The target is a DUF4304 domain-containing protein from Alteromonadaceae.

Target sequence: MDKKLERSNADKVLRMLTNQIKALGFTRTKPTIWVREREHLVQFIHIHKFTFGPFFRIHTCVRPLNSELEFVALFGPIEQELNELARFEYAEEPSSIEKCASAMSQFISTCSEEWYSTLGTSTALLSSQSVLDAQEQMSLRESLDGKSKASNIERTRFLLKIA

Starting minibinder: MRLRYRDSNEPATIRPARQRGRPAVVVYWTDDDGNQFQKTFRAKGKTTEELIALAAEDLDLEE

Modelled complex:
Amino acid sequence: MDKKLERSNADKVLRMLTNQIKALGFTRTKPTIWVREREHLVQFIHIHKFTFGPFFRIHTCVRPLNSELEFVALFGPIEQELNELARFEYAEEPSSIEKCASAMSQFISTCSEEWYSTLGTSTALLSSQSVLDAQEQMSLRESLDGKSKASNIERTRFLLKIA
Amino acid sequence: MRLRYRDSNEPATIRPARQRGRPAVVVYWTDDDGNQFQKTFRAKGKTTEELIALAAEDLDLEE
Repeated sequence: MDKKLERSNADKVLRMLTNQIKALGFTRTKPTIWVREREHLVQFIHIHKFTFGPFFRIHTCVRPLNSELEFVALFGPIEQELNELARFEYAEEPSSIEKCASAMSQFISTCSEEWYSTLGTSTALLSSQSVLDAQEQMSLRESLDGKSKASNIERTRFLLKIA
Repeated sequence: MRLRYRDSNEPATIRPARQRGRPAVVVYWTDDDGNQFQKTFRAKGKTTEELIALAAEDLDLEE
């Protein structure tokens, strides 16, 4: 596939995906980031476009609003368990664009939502099985105790472009 | 170790780590828009070398 066509079709897939997951509460805030705020957490989807082929990878992610991190950390499911299910291909044909966007939105509405409702809850994220490291768990604990820092929340909103 | 994120002029940095007594790999990179990212790779029964390979596949990295 011509590289310019590949990029154009990638953009079309992502625009269609954006519309399809809006009903789930996700808003596209960056070219590769879709966000949904839930109480003390930002649930976000990071999508990676492969350089050497017409493929996407979906990363299901979570960040405490009170996080002290100065960068975007992709905390979420173990990739080994989800790797094959989180890779999506498109082609030159217009019908492949819709099929790819639909497959990606179905993954988000099923696999990602299941993770958010089980292992991505505040309770699970504070457990020993959490995907969060100790510092991020502390930040989430502080939020639950009503001790969030305004500067931390402001930084998270800046990094993820949340209004 | 220095790997490159293929869609960026900035190098990706990969660093071995340990989390809860198990091997882990942390990758730091900046995308073409200047956004700074970090991702940690860990899995039961994986060596550091296997986690490096997983990270390279997941993030489309090369040496």

Every structure and binding outcome described here is predicted by computation, and none has been measured.

## Variant 1: positions 5, 20, 39 and 43

The starting design is the first reference, and this variant changes its Tyr5 to Phe, Arg20 to Lys, Lys39 to Asn and Ala43 to Lys. Tyr5 hydrogen-bonds to target His48, and Arg20 to the backbone of target Ser130. Lys39 bonds to target His59 and lies against target Leu74, while Ala43 has no steady contact.

The variant is predicted to bind far more weakly. It cannot be placed reliably on the target, and no single substitution can be blamed from this result alone.

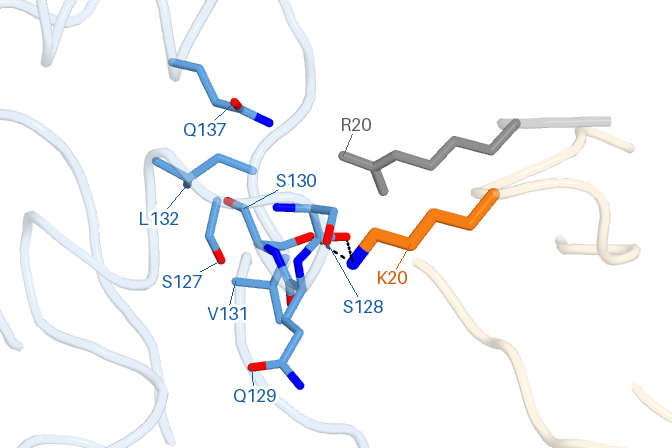
Binder Arg20 to Lys near target Ser128, Ser130 and Val131, with the old side chain gray, the new one orange and target residues blue. Each close-up shows one of several predicted models, with close polar atoms joined by dashes; some don't hold up in repeat predictions, and the text doesn't count them.

## Variant 2: position 44

The substitution is Lys44 to Ser, at a binder loop position with no steady target contact. It is predicted to be tolerated, and the reference stays. Serine makes no contact either, so the lysine side chain probably contributes little here.

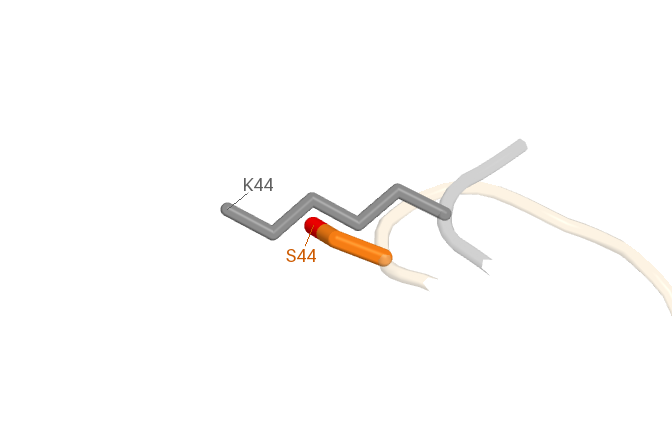
Binder Lys44 to Ser, with no target residue close enough to draw.

## Variant 3: position 43

Next door, the binder changes Ala43 to Arg, replacing another residue without a steady partner. Predicted binding is about the same. Arginine only grazes target Glu81, apparently too loosely for the opposite charges to help.

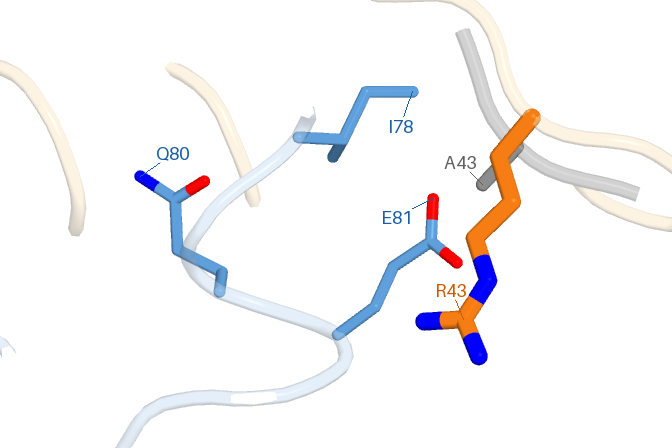
Binder Ala43 to Arg beside target Ile78, Gln80 and Glu81.

## Variant 4: positions 5, 6, 39 and 58

This variant combines Tyr5 to Gly, Arg6 to Pro, Lys39 to Arg and Asp58 to Arg. Binder Tyr5 and Arg6 touch target His48, Thr51 and Phe52 between them, and Lys39 meets target His59 and Leu74. From the binder's helix, Asp58 forms a salt bridge with target Arg57 and a hydrogen bond with target His59.

The combination is predicted to be damaging. Gly5 loses target His48, though Pro6 now touches it, and Arg39 keeps the lysine's partners while adding a salt bridge to target Glu79. Arg58 puts a positive charge beside target Arg57. Trading attraction for repulsion is a plausible cause, but it is not tested alone.

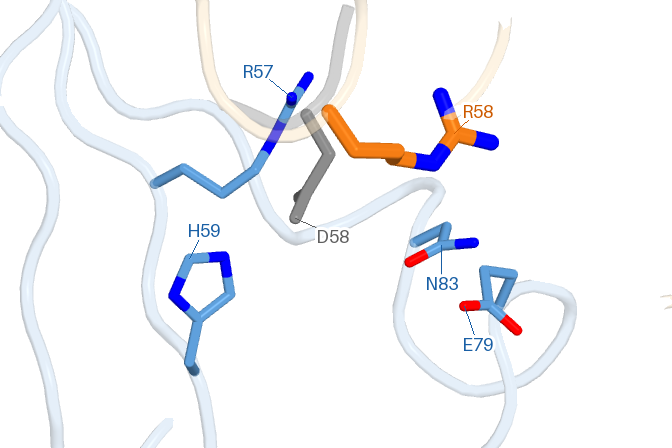
Binder Asp58 to Arg near target Arg57, His59 and Glu79.

## Variant 5: position 60

Asp60 to Ser replaces a binder loop residue that rests on target His48 and hydrogen-bonds to target Thr51. The substitution is predicted to be tolerated, without a gain. Serine bonds to His48 and touches target Phe52, which may make up for the lost bonds.

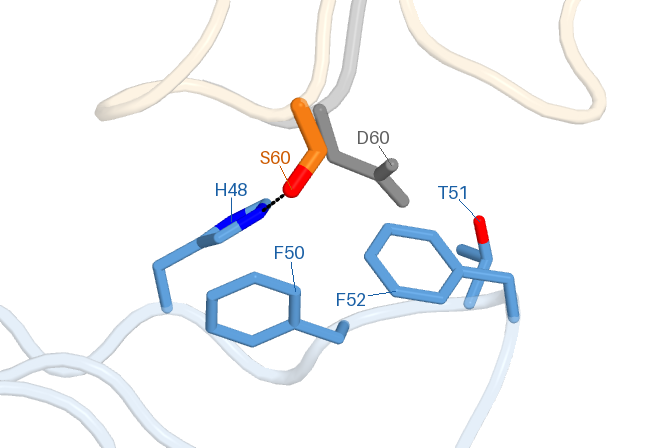
Binder Asp60 to Ser among target His48, Phe50, Thr51 and Phe52.

## Variant 6: positions 43 and 59

Ala43 to Tyr comes with Leu59 to Asn. Binder Ala43 has no steady contact, and Leu59, in the binder's helix, only brushes target His48 and His59.

The pair is predicted to be severely damaging, and no reliable bound arrangement emerges. The old contacts do not explain this. Losing a hydrophobic helix residue might disturb the binder's fold, but the tyrosine could also be responsible.

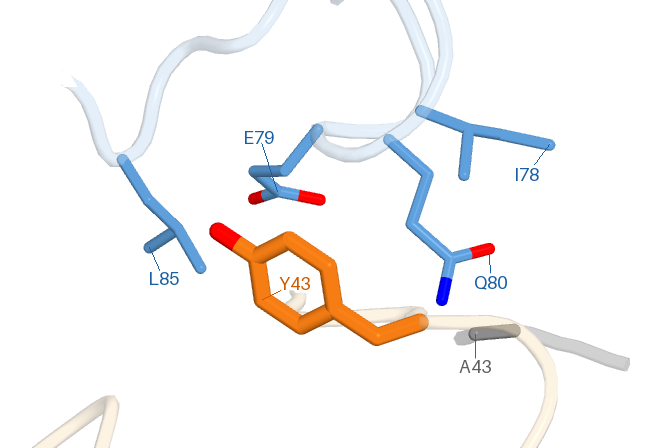
Binder Ala43 to Tyr near target Ile78, Glu79, Gln80 and Leu85.

## Variant 7: position 5

Tyr5 to Asp removes the binder ring that leans on target His48 and hydrogen-bonds to it. Predicted binding hardly moves. Aspartate makes no steady contact, which suggests that the tyrosine's interactions are dispensable.

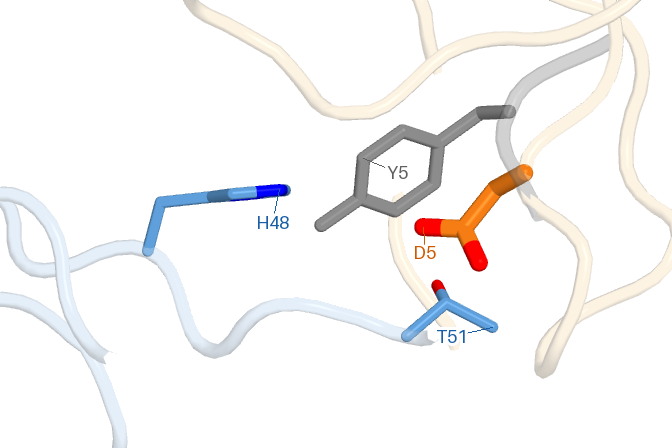
Binder Tyr5 to Asp beside target His48 and Thr51.

## Variant 8: positions 33, 46, 57 and 60

The binder takes Asp33 to Ala, Lys46 to Met, Glu57 to Tyr and Asp60 to Ser. Asp33 skims target Pro31, Lys46 has no steady partner, the Glu57 backbone bonds to target Arg57, and Asp60 engages target His48 and Thr51.

This variant is predicted to bind more weakly. Tyr57 lies against target Arg57 and bonds to it, while Ser60 meets target His48 and Phe52. Elsewhere, binder Arg6 loses target Phe52 and binder Phe37 loses target Leu74. Since Ser60 is tolerated alone, the cost probably lies in the other substitutions or their combination.

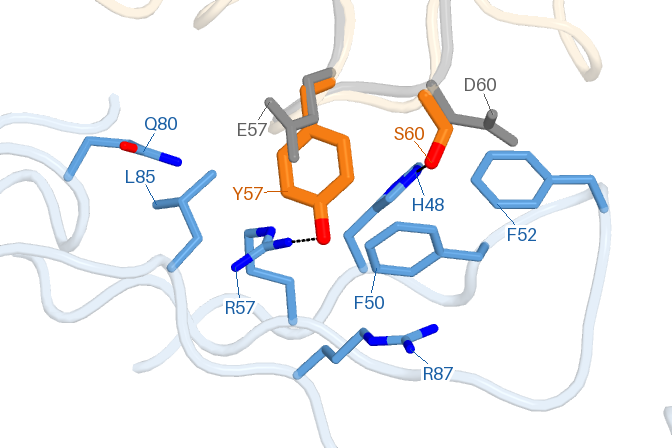
Binder Asp60 to Ser and Glu57 to Tyr near target His48, Phe52, Arg57 and Arg87.

## Variant 9: positions 36, 39, 57 and 60

Here the substitutions are Gln36 to Asn, Lys39 to Leu, Glu57 to Asp and Asp60 to Glu. Gln36, in the binder's third strand, pairs backbone to backbone with target Val72. Lys39 contacts target His59 and Leu74, Glu57 target Arg57, and Asp60 target His48 and Thr51.

Together they are predicted to be damaging. Asn36 keeps the backbone bond, Asp57 forms a salt bridge with target Arg87, and Glu60 extends onto target Phe50 and Phe52. Leu39 still touches its neighbours but cannot hydrogen-bond to His59, one possible reason for the decline.

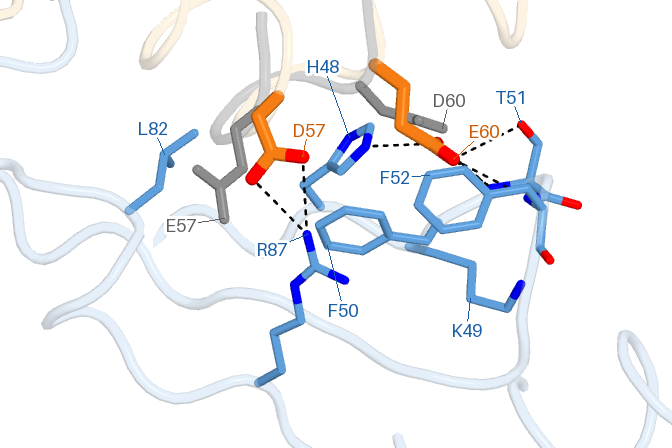
Binder Asp60 to Glu and Glu57 to Asp near target His48, Thr51, Phe52 and Arg87.

## Variant 10: position 39

Lys39 to Ile alone alters the binder residue facing target His59 and Leu74. The variant is predicted to bind more weakly. Isoleucine touches both, and target Ile78 too, but the hydrogen bond is gone, and binder Asn35, Phe37 and Gln38 lose some packing. A branched, nonpolar side chain may keep this strand from seating well.

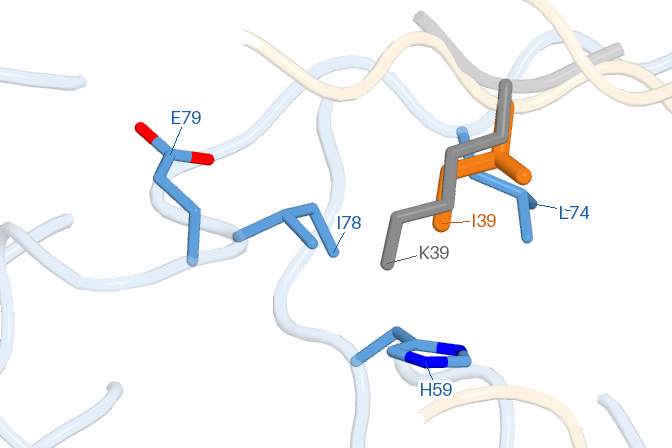
Binder Lys39 to Ile among target His59, Leu74, Ile78 and Glu79.

## Variant 11: position 39

Lys39 to Asn puts a short polar side chain at the same site, by target His59 and Leu74. It is predicted to be highly damaging, leaving no trustworthy bound structure. Asparagine probably lacks the length to cover Leu74 and reach His59. This substitution could by itself account for the result of variant 1.

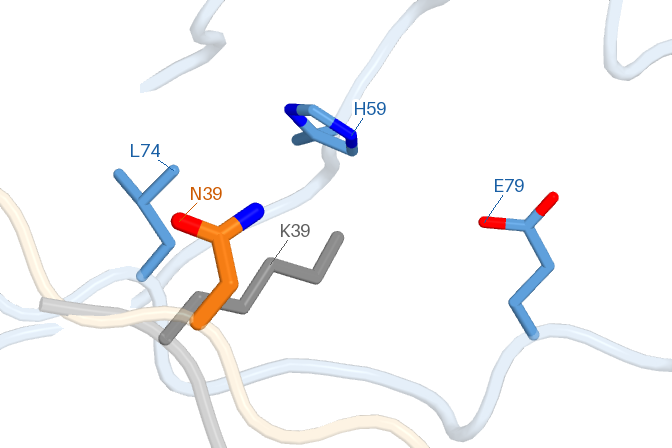
Binder Lys39 to Asn near target His59, Leu74 and Glu79.

## Variant 12: position 46

Lys46 to Met changes a binder loop residue with no steady target contact. It is predicted to be advantageous, and this variant becomes the reference. Methionine has no steady contact either, although binder Asp60 gains a hydrogen bond to target His48. Local contacts do not explain the benefit, which was hidden among the other substitutions of variant 8.

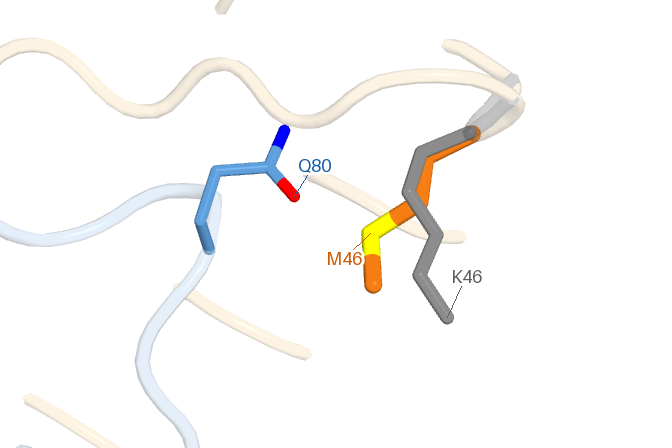
Binder Lys46 to Met with target Gln80.

## Variant 13: positions 19 and 35

Gln19 to Arg and Asn35 to Asp are added to the Met46 reference. Binder Gln19 has no steady partner, while Asn35 touches and hydrogen-bonds to target Lys30.

The variant is predicted to bind more tightly, and both substitutions are carried forward. Asp35 forms salt bridges with target Lys30 and Lys161, and binder Asp31 and Asp33 now pair with Lys30 too. Arg19 only grazes target Asp133. Charge matching around the lysines is the likelier explanation, though neither substitution is isolated.

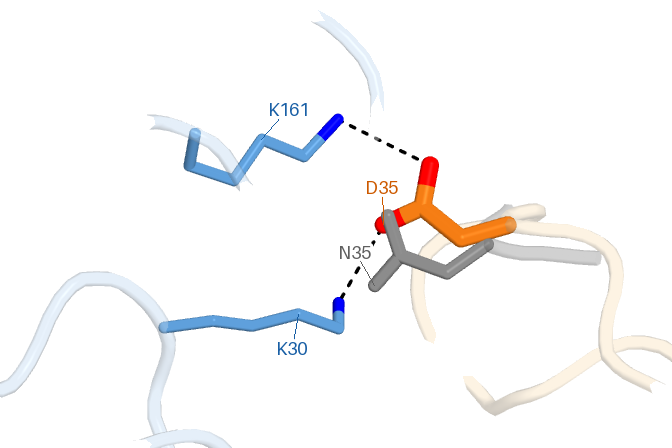
Binder Asn35 to Asp with target Lys30 and Lys161.

## Variant 14: positions 6, 38, 40 and 57

The binder now takes Arg6 to Gln, Gln38 to Tyr, Thr40 to Met and Glu57 to Asp. In the reference, Arg6 touches target His48 and sits near the binder's own positive Arg7. Gln38 lies on target Phe71 and Ala73, its backbone paired with target Val72 and Leu74. Thr40 brushes target Phe75, and Glu57 forms salt bridges with target Arg57 and Arg87.

This set is predicted to be advantageous and gives the new reference. Gln6 hydrogen-bonds to target His48 and the backbone of target Lys49, Tyr38 adds contact with Phe75, Met40 skims target Glu79, and Asp57 keeps the salt bridges. Binder Arg19 also gains bonds to the target backbone at Ser130 and Leu132. The new hydrogen bonds and reduced repulsion at position 6 may help, but the credit cannot be divided.

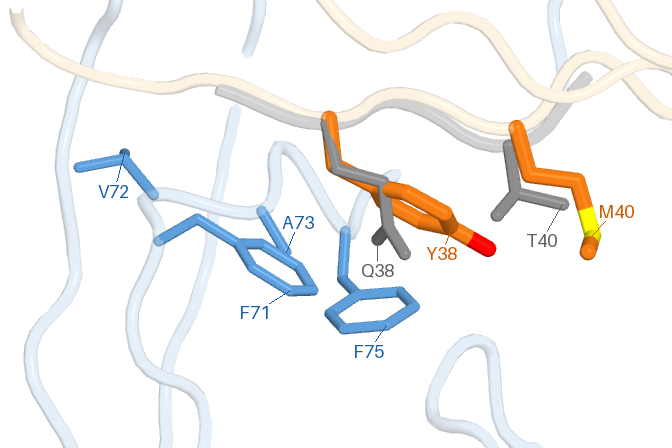
Binder Gln38 to Tyr and Thr40 to Met along target Phe71, Val72, Ala73 and Phe75.

## Variant 15: position 38

Tyr38 to Gln restores the original binder residue where the tyrosine covers target Phe71, Ala73 and Phe75. The reversal is predicted to be tolerated, and the reference keeps Tyr38. Glutamine loses Phe75 but preserves the backbone pairing, so the ring is probably not the main source of the preceding gain.

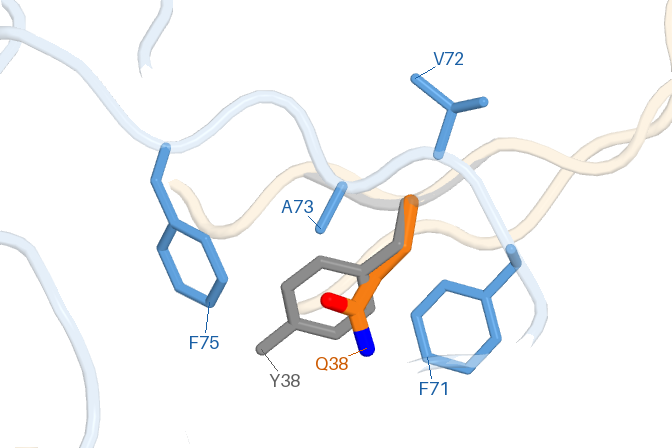
Binder Tyr38 to Gln along target Phe71, Val72, Ala73 and Phe75.

## Variant 16: positions 20, 35, 40 and 42

This variant carries Arg20 to Lys, Asp35 to Asn, Met40 to Leu and Arg42 to Lys. Binder Arg20 bonds to the target backbone at Ser128 and Ser130, and Asp35 pairs with target Lys30 and Lys161. Met40 skims target Glu79, while Arg42 rests on target Ile78 and bonds through its backbone to Glu79.

It is predicted to bind more weakly and is set aside. Leu40 gains contact with target Phe75, but both new lysines make only glancing contact, and Asn35 trades its salt bridges for a hydrogen bond. Binder Arg19 swaps backbone partners for a salt bridge with target Asp133. The losses at positions 20, 35 and 42 may all contribute.

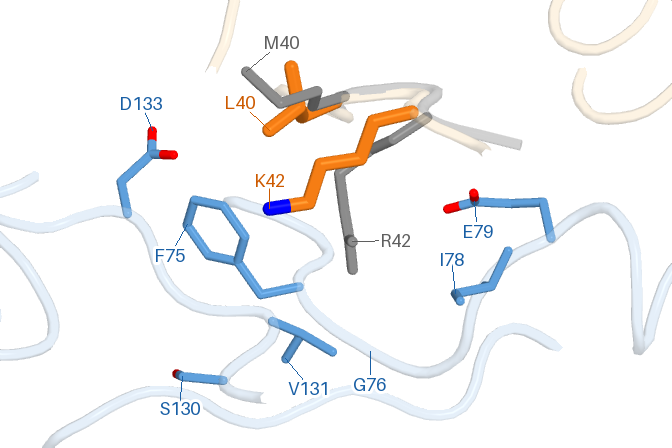
Binder Arg42 to Lys and Met40 to Leu near target Phe75, Ile78, Glu79 and Val131.

## Variant 17: position 60

Asp60 to Glu lengthens the binder acid that bonds to target Thr51 and nestles against target His48, Phe50 and Phe52. Predicted binding is essentially unchanged, so Asp60 stays. Glutamate adds bonds to His48 and the Phe52 backbone, but binder Gln6 loses its bond to His48, perhaps offsetting the gain.

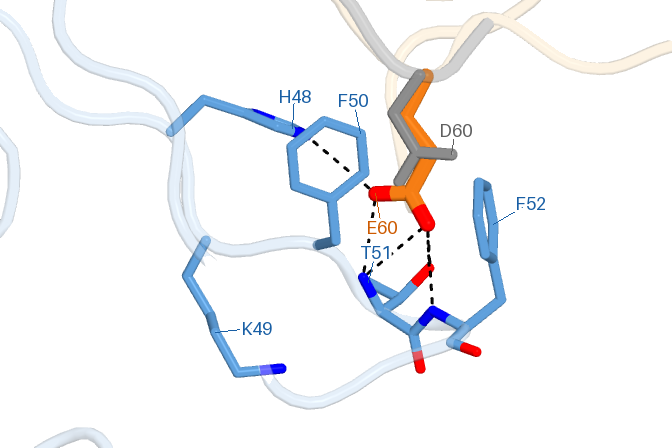
Binder Asp60 to Glu beside target His48 through Phe52.

## The best design

Variant 14 is the best overall and is predicted to bind far more tightly than the starting design, with a confidently modelled interface. It carries Arg6 to Gln, Gln19 to Arg, Asn35 to Asp, Gln38 to Tyr, Thr40 to Met, Lys46 to Met and Glu57 to Asp.

Final sequence: MRLRYQDSNEPATIRPARRRGRPAVVVYWTDDDGDQFYKMFRAKGMTTEELIALAADDLDLEE

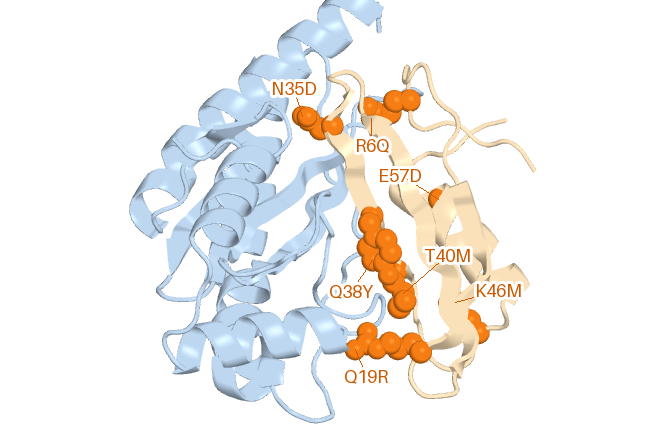
The final complex, with the target pale blue, the binder pale orange and side chains that differ from the start as orange spheres.

## What this target wants from a binder

The predictions favor a binder strand whose backbone, at positions 36 and 38, pairs with target Val72 and Leu74. Between them, binder Phe37 sits against target Ile33, His46, Val72 and Leu74, though it is never varied. The clearest preference is at binder position 39, for a long, flexible lysine lying along target Leu74. Its bond to target His59 is absent from the final model, so shape or charge may matter more than that bond.

Around this strand, the favored designs match the target's positive charges with acids: binder Asp35 faces target Lys30 and Lys161, Asp57 faces target Arg57 and Arg87, and Asp58 faces target Arg57. Binder arginines 19 and 20 hold the target backbone between Ser128 and Leu132, Arg42 rests on target Ile78, and polar residues at binder positions 6 and 60 meet target His48 and Thr51. Most of this evidence comes from grouped substitutions. Binder Met46 is favored on its own, for unclear reasons, while positions 5, 38, 43, 44 and 60 accept the single substitutions tried.

The predictions argue against asparagine or isoleucine at binder position 39. With less certainty, they also disfavor a positive charge at 58, a neutral residue at 35, lysines at 20 and 42, and the pairing of Tyr43 with Asn59.